# A nanobody against a bacterial 8-oxo-dGTP diphosphatase

A phenylalanine on a β-strand marked the binding site on this bacterial 8-oxo-dGTP diphosphatase, offering both an aromatic ring to pack against and a backbone to pair with. All structures and effects on binding described here came from computation, not experiment.

Target sequence: MIEVVGAVIEFDGKLLAFQRGAAKYDYIANKYEFPGGKVEEGEDHKFALARELKEELELEAEVNDYVTTLEHAYPDFSIKMHCFIVHLDQFDGKLKEHKRFAHVSLTDADRLDWIEADRPVLQILKKRFTHVFTG

Starting nanobody: QVQLVESGGGLVQPGGSLRLSCAASGIILSRASAGWYRQAPGKQRELVARSSRGGSTEYADSVKGRFTISRDNDKSTVYLQMNSLKPEDTAVYYCNILYLDTVTGIGYSSWGQGTQVTVSS

Predicted complex (target, then binder):
Amino acid sequence: MIEVVGAVIEFDGKLLAFQRGAAKYDYIANKYEFPGGKVEEGEDHKFALARELKEELELEAEVNDYVTTLEHAYPDFSIKMHCFIVHLDQFDGKLKEHKRFAHVSLTDADRLDWIEADRPVLQILKKRFTHVFTG
Amino acid sequence: QVQLVESGGGLVQPGGSLRLSCAASGIILSRASAGWYRQAPGKQRELVARSSRGGSTEYADSVKGRFTISRDNDKSTVYLQMNSLKPEDTAVYYCNILYLDTVTGIGYSSWGQGTQVTVSS
């Protein structure tokens, strides 16, 4: 089981979601996700997430509230994902590994083609975090 | 479709100056975040300077006080004024934009092909 962290990024009252590029597995390729990555050995989760956001998006971000932890089994591997809120005052980073991004309300986020593991997080956001996503 | 074309690179002596230009077509530049990056042989591409949509700027520590990013939104052009150039500034310089289509909510990043800056005596 692979331990990962994911960022639920709020910017201007809306969600930032990021579309992956080409990948080995079709259930991963070109899907939208909460950006993040693997937790390294001995690494704190919030530190890991800040590191991944800097590496992937060139963001200097403070990691805020815990959202949830979900386990997911894909055909070829399993993950345990820890999600945290990230607030941005501006989005000036770059897409080093992602194809595109979406800046959408929680309602409009349903129309995105989400990676399977990440979609349940969206439902949690709609139930418990509407005060964060006001747009 | 967005096109970014860098110009203004070249060979210059230490202590010299160059002004890089990045002509951006196919976008409304005032809605984009723009930046200059550089990559020396065998090194990772690094941020040099960034200009936000709101006009704030950010610089790598190694270029502060020597380089200035600016933009002319009406001419759809981003500039990098490089003064007091040093041999360690030798690299390919790339223009980058981060653009958001406010109608669709879909954004993307785009890169130019780069312009060579060489600082040597």

Residues are numbered sequentially along each chain, not by an antibody scheme. At the start, the binder's CDR3 lay along target Phe101 to His103, while its Ser33, Tyr37 and Arg50 met target Asp92 and Glu58. Each round altered the best design so far, called the parent.

## CDR1 and CDR2 at the Asp92 loop

In round 1, changing binder Ser52 to Thr had essentially no predicted effect on binding. Serine had grazed target Gln90 and Asp92, whereas threonine packed against Asp92. Binder Arg53 gained a salt bridge to that aspartate as Arg50 lost hold of it, perhaps an even trade. The parent stayed.

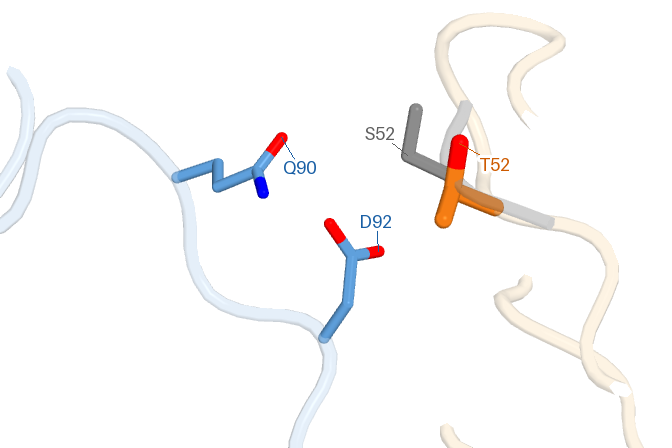
Ser52 to Thr beside target Gln90 and Asp92, with the old side chain gray, the new one orange and target residues blue. Each close-up shows one of several predicted models, with close polar atoms joined by dashes; the text counts only contacts that most of the models share.

Round 2 changed binder Ser33 to Gln, and the predicted result was stronger binding. Serine had hydrogen-bonded to target Asp92. The longer glutamine still packed there but bonded to the backbone of target Gly93, a reach that may have suited this loop better. This variant became the parent.

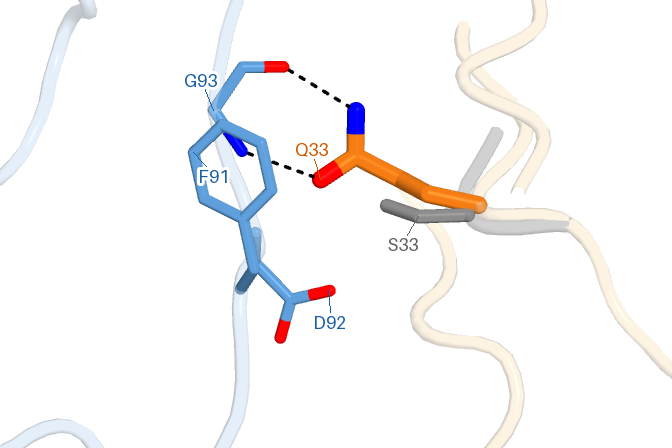
Ser33 to Gln with target Phe91, Asp92 and Gly93.

## CDR3 and CDR2 around Phe101 and Asp92

Round 3 put Tyr108 to Ile on the binder, and predicted affinity fell far below the parent's. Tyrosine had only brushed target Leu95 and Lys99 to Phe101, yet the variant could not be placed reliably. Such light contacts did not explain the loss.

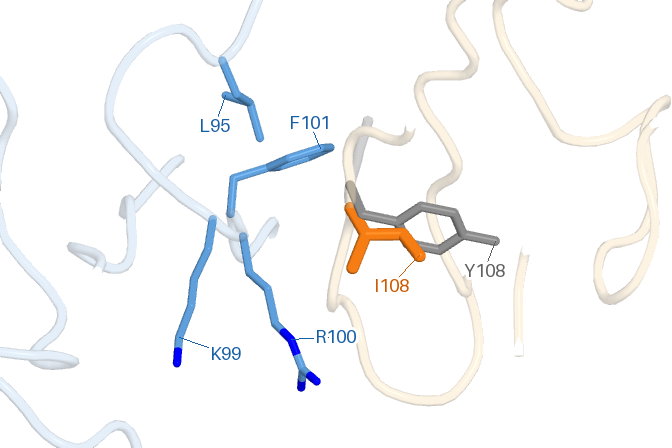
Tyr108 to Ile with target Leu95, Lys99, Arg100 and Phe101.

In round 4, binder Ser109 to Leu weakened predicted binding. Serine had skimmed target Leu95, while leucine packed against Phe91, Gly93 and Leu95. The binder shifted, however, and its Gln33 and Tyr37 lost hydrogen bonds to target Gly93 and Glu58, which may have outweighed the new packing.

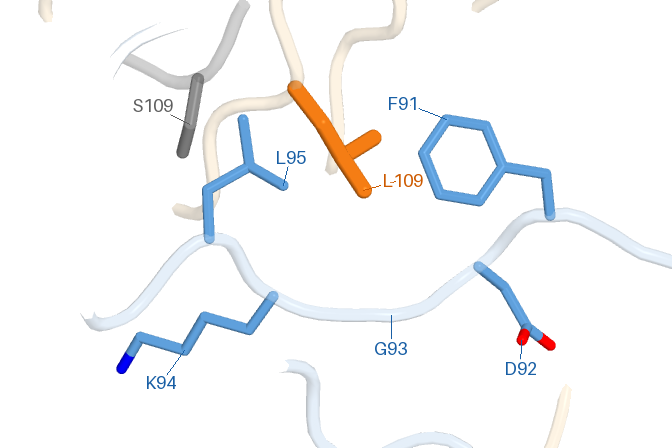
Ser109 to Leu with target Phe91 through Leu95.

Round 5 changed binder Ser52 to Asn, and modelled binding suffered. Asparagine packed against target Asp92, which serine had hardly reached, and binder Gln33 and Arg53 gained polar contacts with that loop. These gains left the decline unexplained.

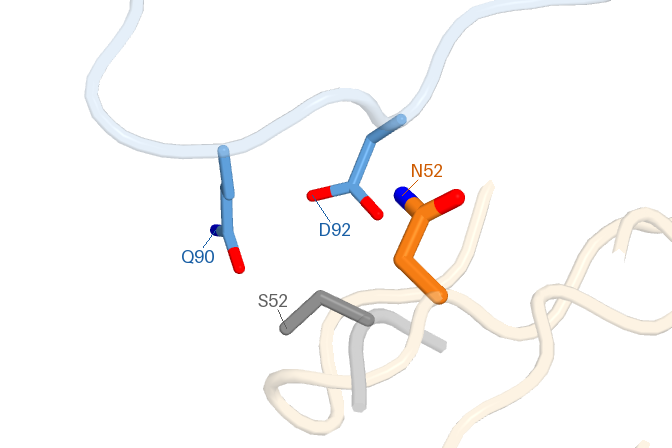
Ser52 to Asn beside target Gln90 and Asp92.

The round 6 variant carried Tyr99 to Met and Gly107 to Gln, and its computed affinity dropped sharply. No dependable binding geometry emerged. Binder Tyr99 had lain lightly against target Phe101, and Gly107 had hydrogen-bonded to its backbone. A side chain at 107 might have crowded that pairing, but this round could not separate the substitutions.

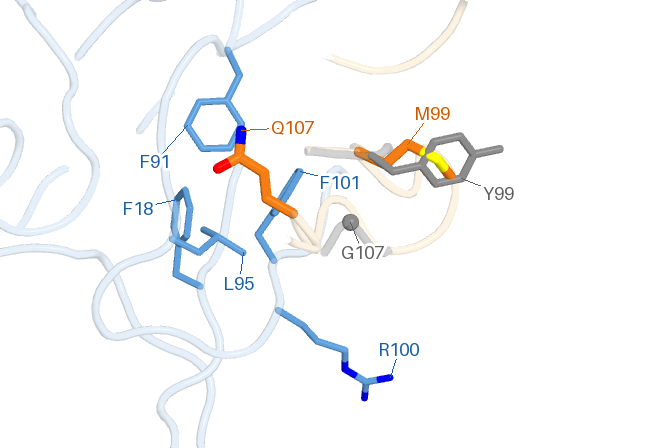
Tyr99 to Met and Gly107 to Gln, laid onto the parent's pose, near target Phe91, Leu95, Arg100 and Phe101.

In round 7, binder Gln33 to Thr greatly weakened predicted binding. Threonine gave up the bond to the target Gly93 backbone and bonded to Asp92, as the original serine had. Both short hydroxyl side chains fared worse than glutamine, suggesting that reach mattered here.

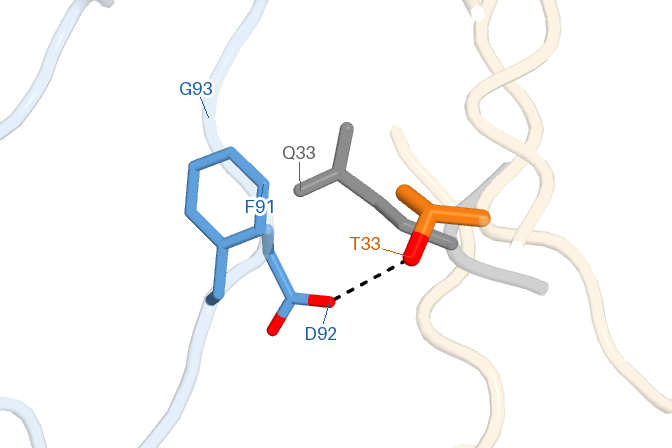
Gln33 to Thr with target Phe91, Asp92 and Gly93.

## CDR3 along the Phe101–His103 strand

Round 8 changed binder Gly105 to Tyr and Ser109 to Ile, and predicted binding improved. Tyr105 kept glycine's backbone bond to target His103, added packing against Val104 and Asp108, and hydrogen-bonded to Asp108. Ile109 replaced serine's faint contact with packing against target Phe91, Asp92, Gly93 and Phe101.

The binder shifted, so that its Gln33 now bonded to target Gln90, and its Tyr37 to Asp92 instead of Glu58. Both new side chains plausibly covered more surface, but neither could be credited alone. The pair was carried into the new parent.

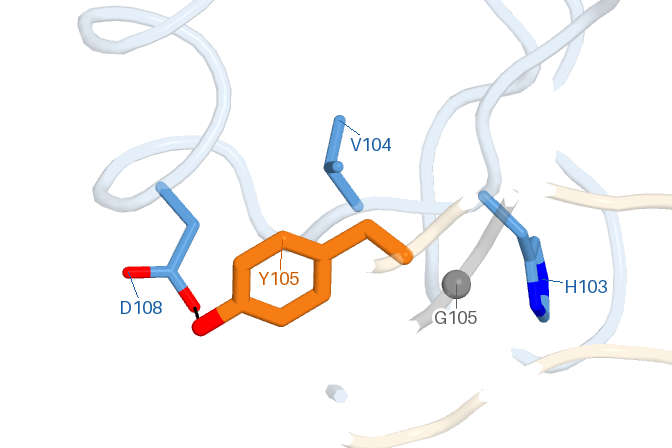
Gly105 to Tyr with target His103, Val104 and Asp108.

With binder Leu98 to Phe and Leu100 to Lys in round 9, predicted affinity was far lower than the parent's. Phe98 kept target Phe91 but exchanged Phe11 for Phe101. Lys100 hydrogen-bonded to target His103, lost Phe101 and brought its positive charge near target Lys14. Repulsion or disturbed hydrophobic packing could have been responsible, and the binder's Gln33 and Tyr37 bonds also disappeared.

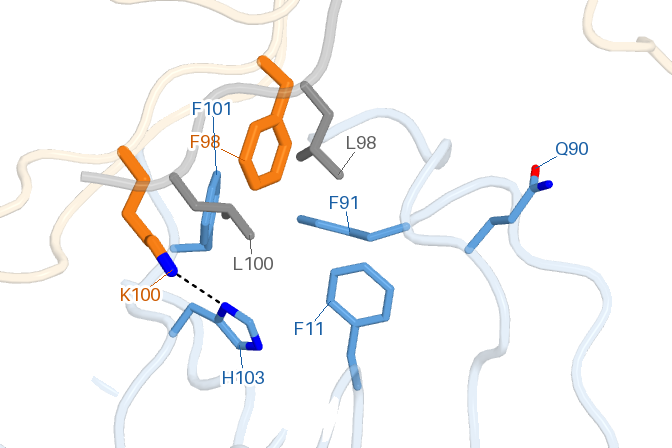
Leu98 to Phe and Leu100 to Lys among target Phe11, Gln90, Phe91, Phe101 and His103.

In round 10, binder Leu100 to Tyr sharply weakened modelled binding. Leucine had packed against target Phe101 and His103, but tyrosine retained only His103, and the Gln33 and Tyr37 bonds were lost again. The larger, more polar ring probably fitted this spot poorly.

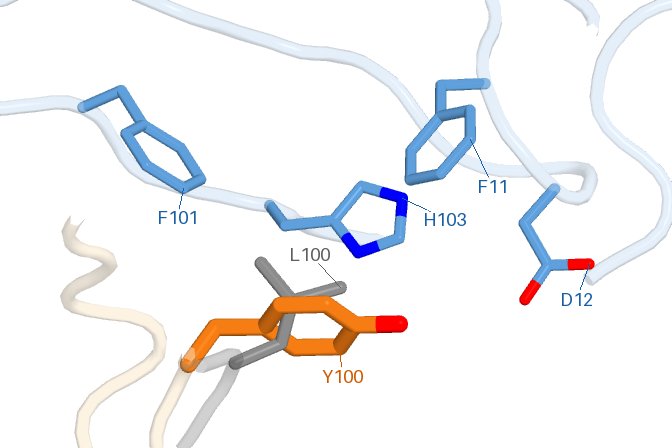
Leu100 to Tyr with target Phe11, Asp12, Phe101 and His103.

Round 11 changed binder Tyr108 to Gly, and a large predicted loss followed. Both residues made only marginal contact with target Phe101, and binder Arg50 replaced Gln33 in bonding to target Gln90. The contacts explained little, though glycine may have made CDR3 too flexible.

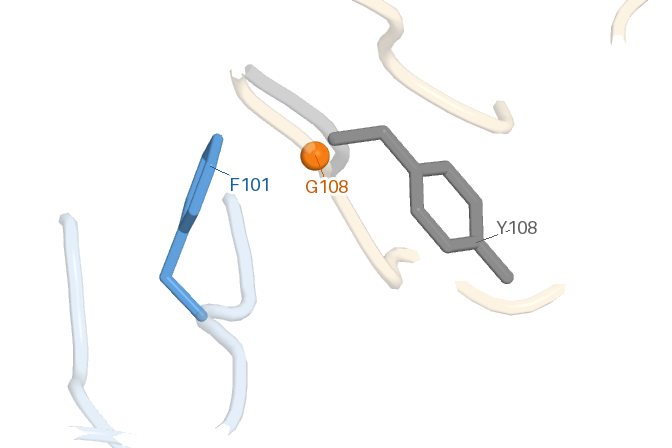
Tyr108 to Gly beside target Phe101.

Round 12 combined binder Tyr105 to Glu with Gly107 to Tyr, and expected affinity fell steeply. The variant found no reliable placement. Glutamate would have put a negative charge near target Asp108, where tyrosine had hydrogen-bonded, and a ring at 107 might have obstructed backbone pairing with target Phe101. Either could have done the damage.

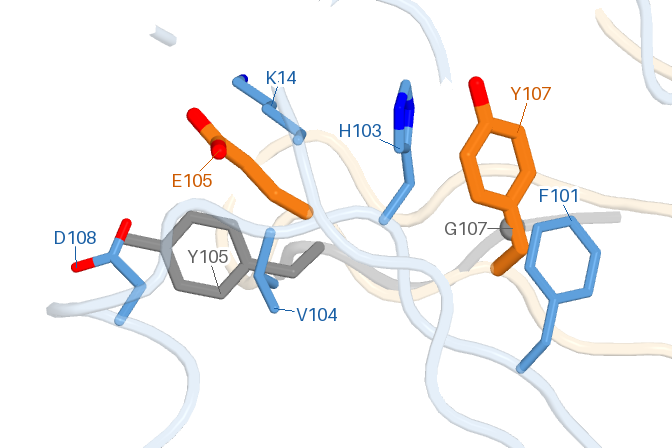
Tyr105 to Glu and Gly107 to Tyr with target Lys14, Phe101, His103, Val104 and Asp108.

In round 13, binder Leu98 to Ile weakened predicted binding. Leucine had packed against target Phe11 and Phe91, whereas isoleucine met Phe101 instead, and the Gln33 and Tyr37 bonds were lost. Since the two are equal in size, the position of the branch probably mattered.

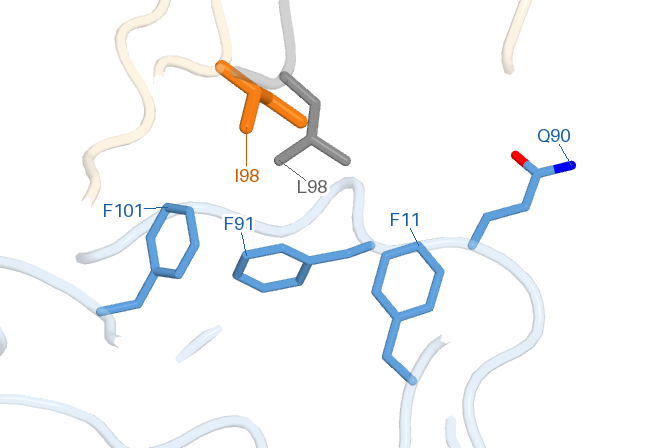
Leu98 to Ile with target Phe11, Gln90, Phe91 and Phe101.

Round 14 changed binder Tyr108 to Ile on the current parent, and computed binding strengthened. Like tyrosine, isoleucine only grazed target Phe101. Elsewhere, binder Leu100 gained packing against target Phe11 and Ile106 left target Arg100, so the benefit was probably indirect. The same substitution had fared very badly in round 3, before Tyr105 and Ile109 arrived and the binder shifted. This variant became the parent.

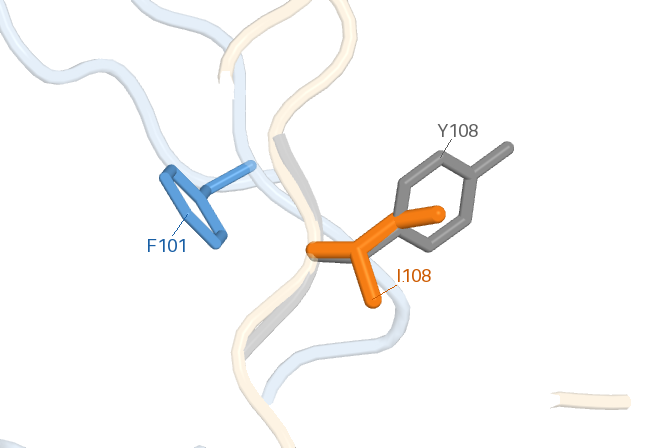
Tyr108 to Ile beside target Phe101.

Round 15 put Leu100 to Ser on the binder, and predicted affinity ended far below the parent's. Packing against target Phe11, Phe101 and His103 gave way to a hydrogen bond with the His103 backbone. The binder shifted, bringing its Arg53 near the like-charged target Lys14. Serine was probably too small and polar for this aromatic patch.

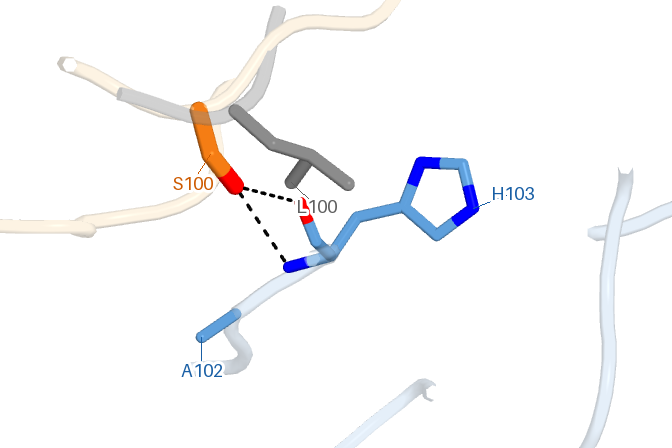
Leu100 to Ser with target Ala102 and His103, the old binder laid onto the new pose.

## CDR2 at Gln90 and CDR3 at Phe101

In round 16, binder Arg50 to Asn greatly weakened predicted binding. Arginine had packed against target Gln90, which the shorter asparagine scarcely reached. Binder Gln33 and Tyr37 lost their bonds to target Gln90 and Asp92, suggesting that arginine's length helped support that network.

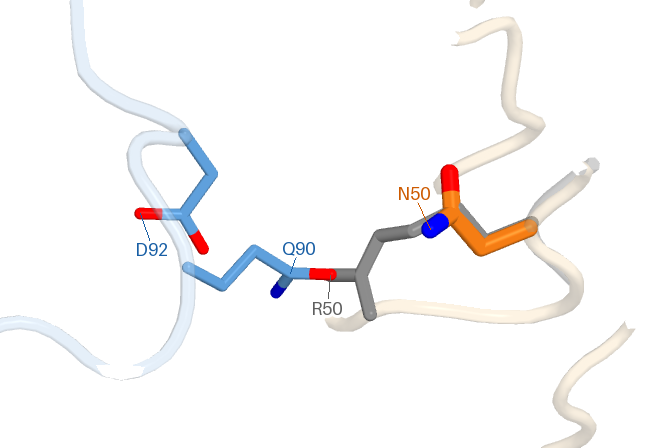
Arg50 to Asn beside target Gln90 and Asp92.

Round 17 changed binder Gly107 to Gln, and modelled binding was severely impaired. Glycine had paired with the backbone of target Phe101, whereas the variant had no trustworthy placement. This substitution alone thus reproduced the outcome of round 6, probably because there was no room for a large side chain.

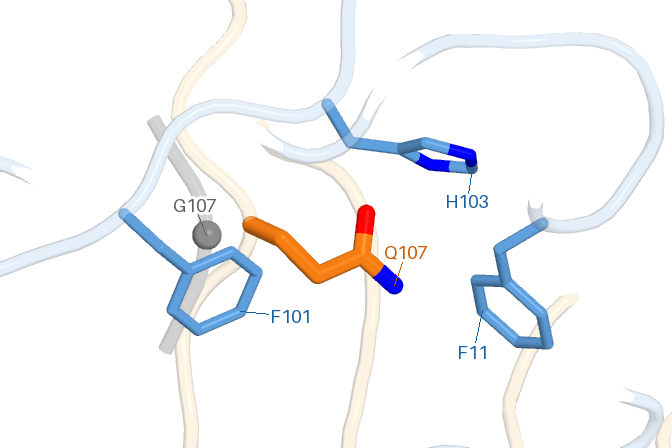
Gly107 to Gln with target Phe11, Phe101 and His103.

## What the target wants from a binder

The best design came from round 14 and carried Ser33 to Gln, Gly105 to Tyr, Tyr108 to Ile and Ser109 to Ile. It was predicted to bind far better than the start, with a confidently modelled interface.

Final nanobody: QVQLVESGGGLVQPGGSLRLSCAASGIILSRAQAGWYRQAPGKQRELVARSSRGGSTEYADSVKGRFTISRDNDKSTVYLQMNSLKPEDTAVYYCNILYLDTVTYIGIISWGQGTQVTVSS

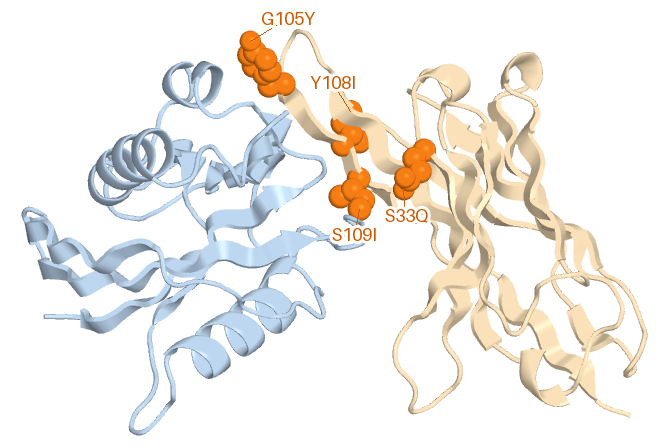
The final complex, with the target pale blue, the binder pale orange and side chains that differ from the start as orange spheres.

The predictions favored a CDR3 that paired with the target's Phe101–His103 strand through the backbones of binder residues 105 and 107, with glycine at 107. They favored leucines at binder 98 and 100 against the aromatic patch of target Phe11, Phe91, Phe101 and His103. Binder Tyr105, reaching target Asp108, and Ile109, against target Phe91 and Phe101, were favored as a pair, and Ile108 helped only once they were present.

At the target's Gln90–Asp92 loop, the predictions favored long polar side chains, binder Gln33 and Arg50, with Tyr37 bonding to Asp92. Framework contacts, never varied, completed the site: binder Gln44 with target Glu60, Arg45 with Glu58, and Trp111 with Asp92 to Lys94.

The predictions disfavored bulk at binder 107, glycine at 108, shorter side chains at 33 and 50, and every tested replacement of the two leucines. Extra contacts, as at binder 52, did not by themselves improve predicted binding.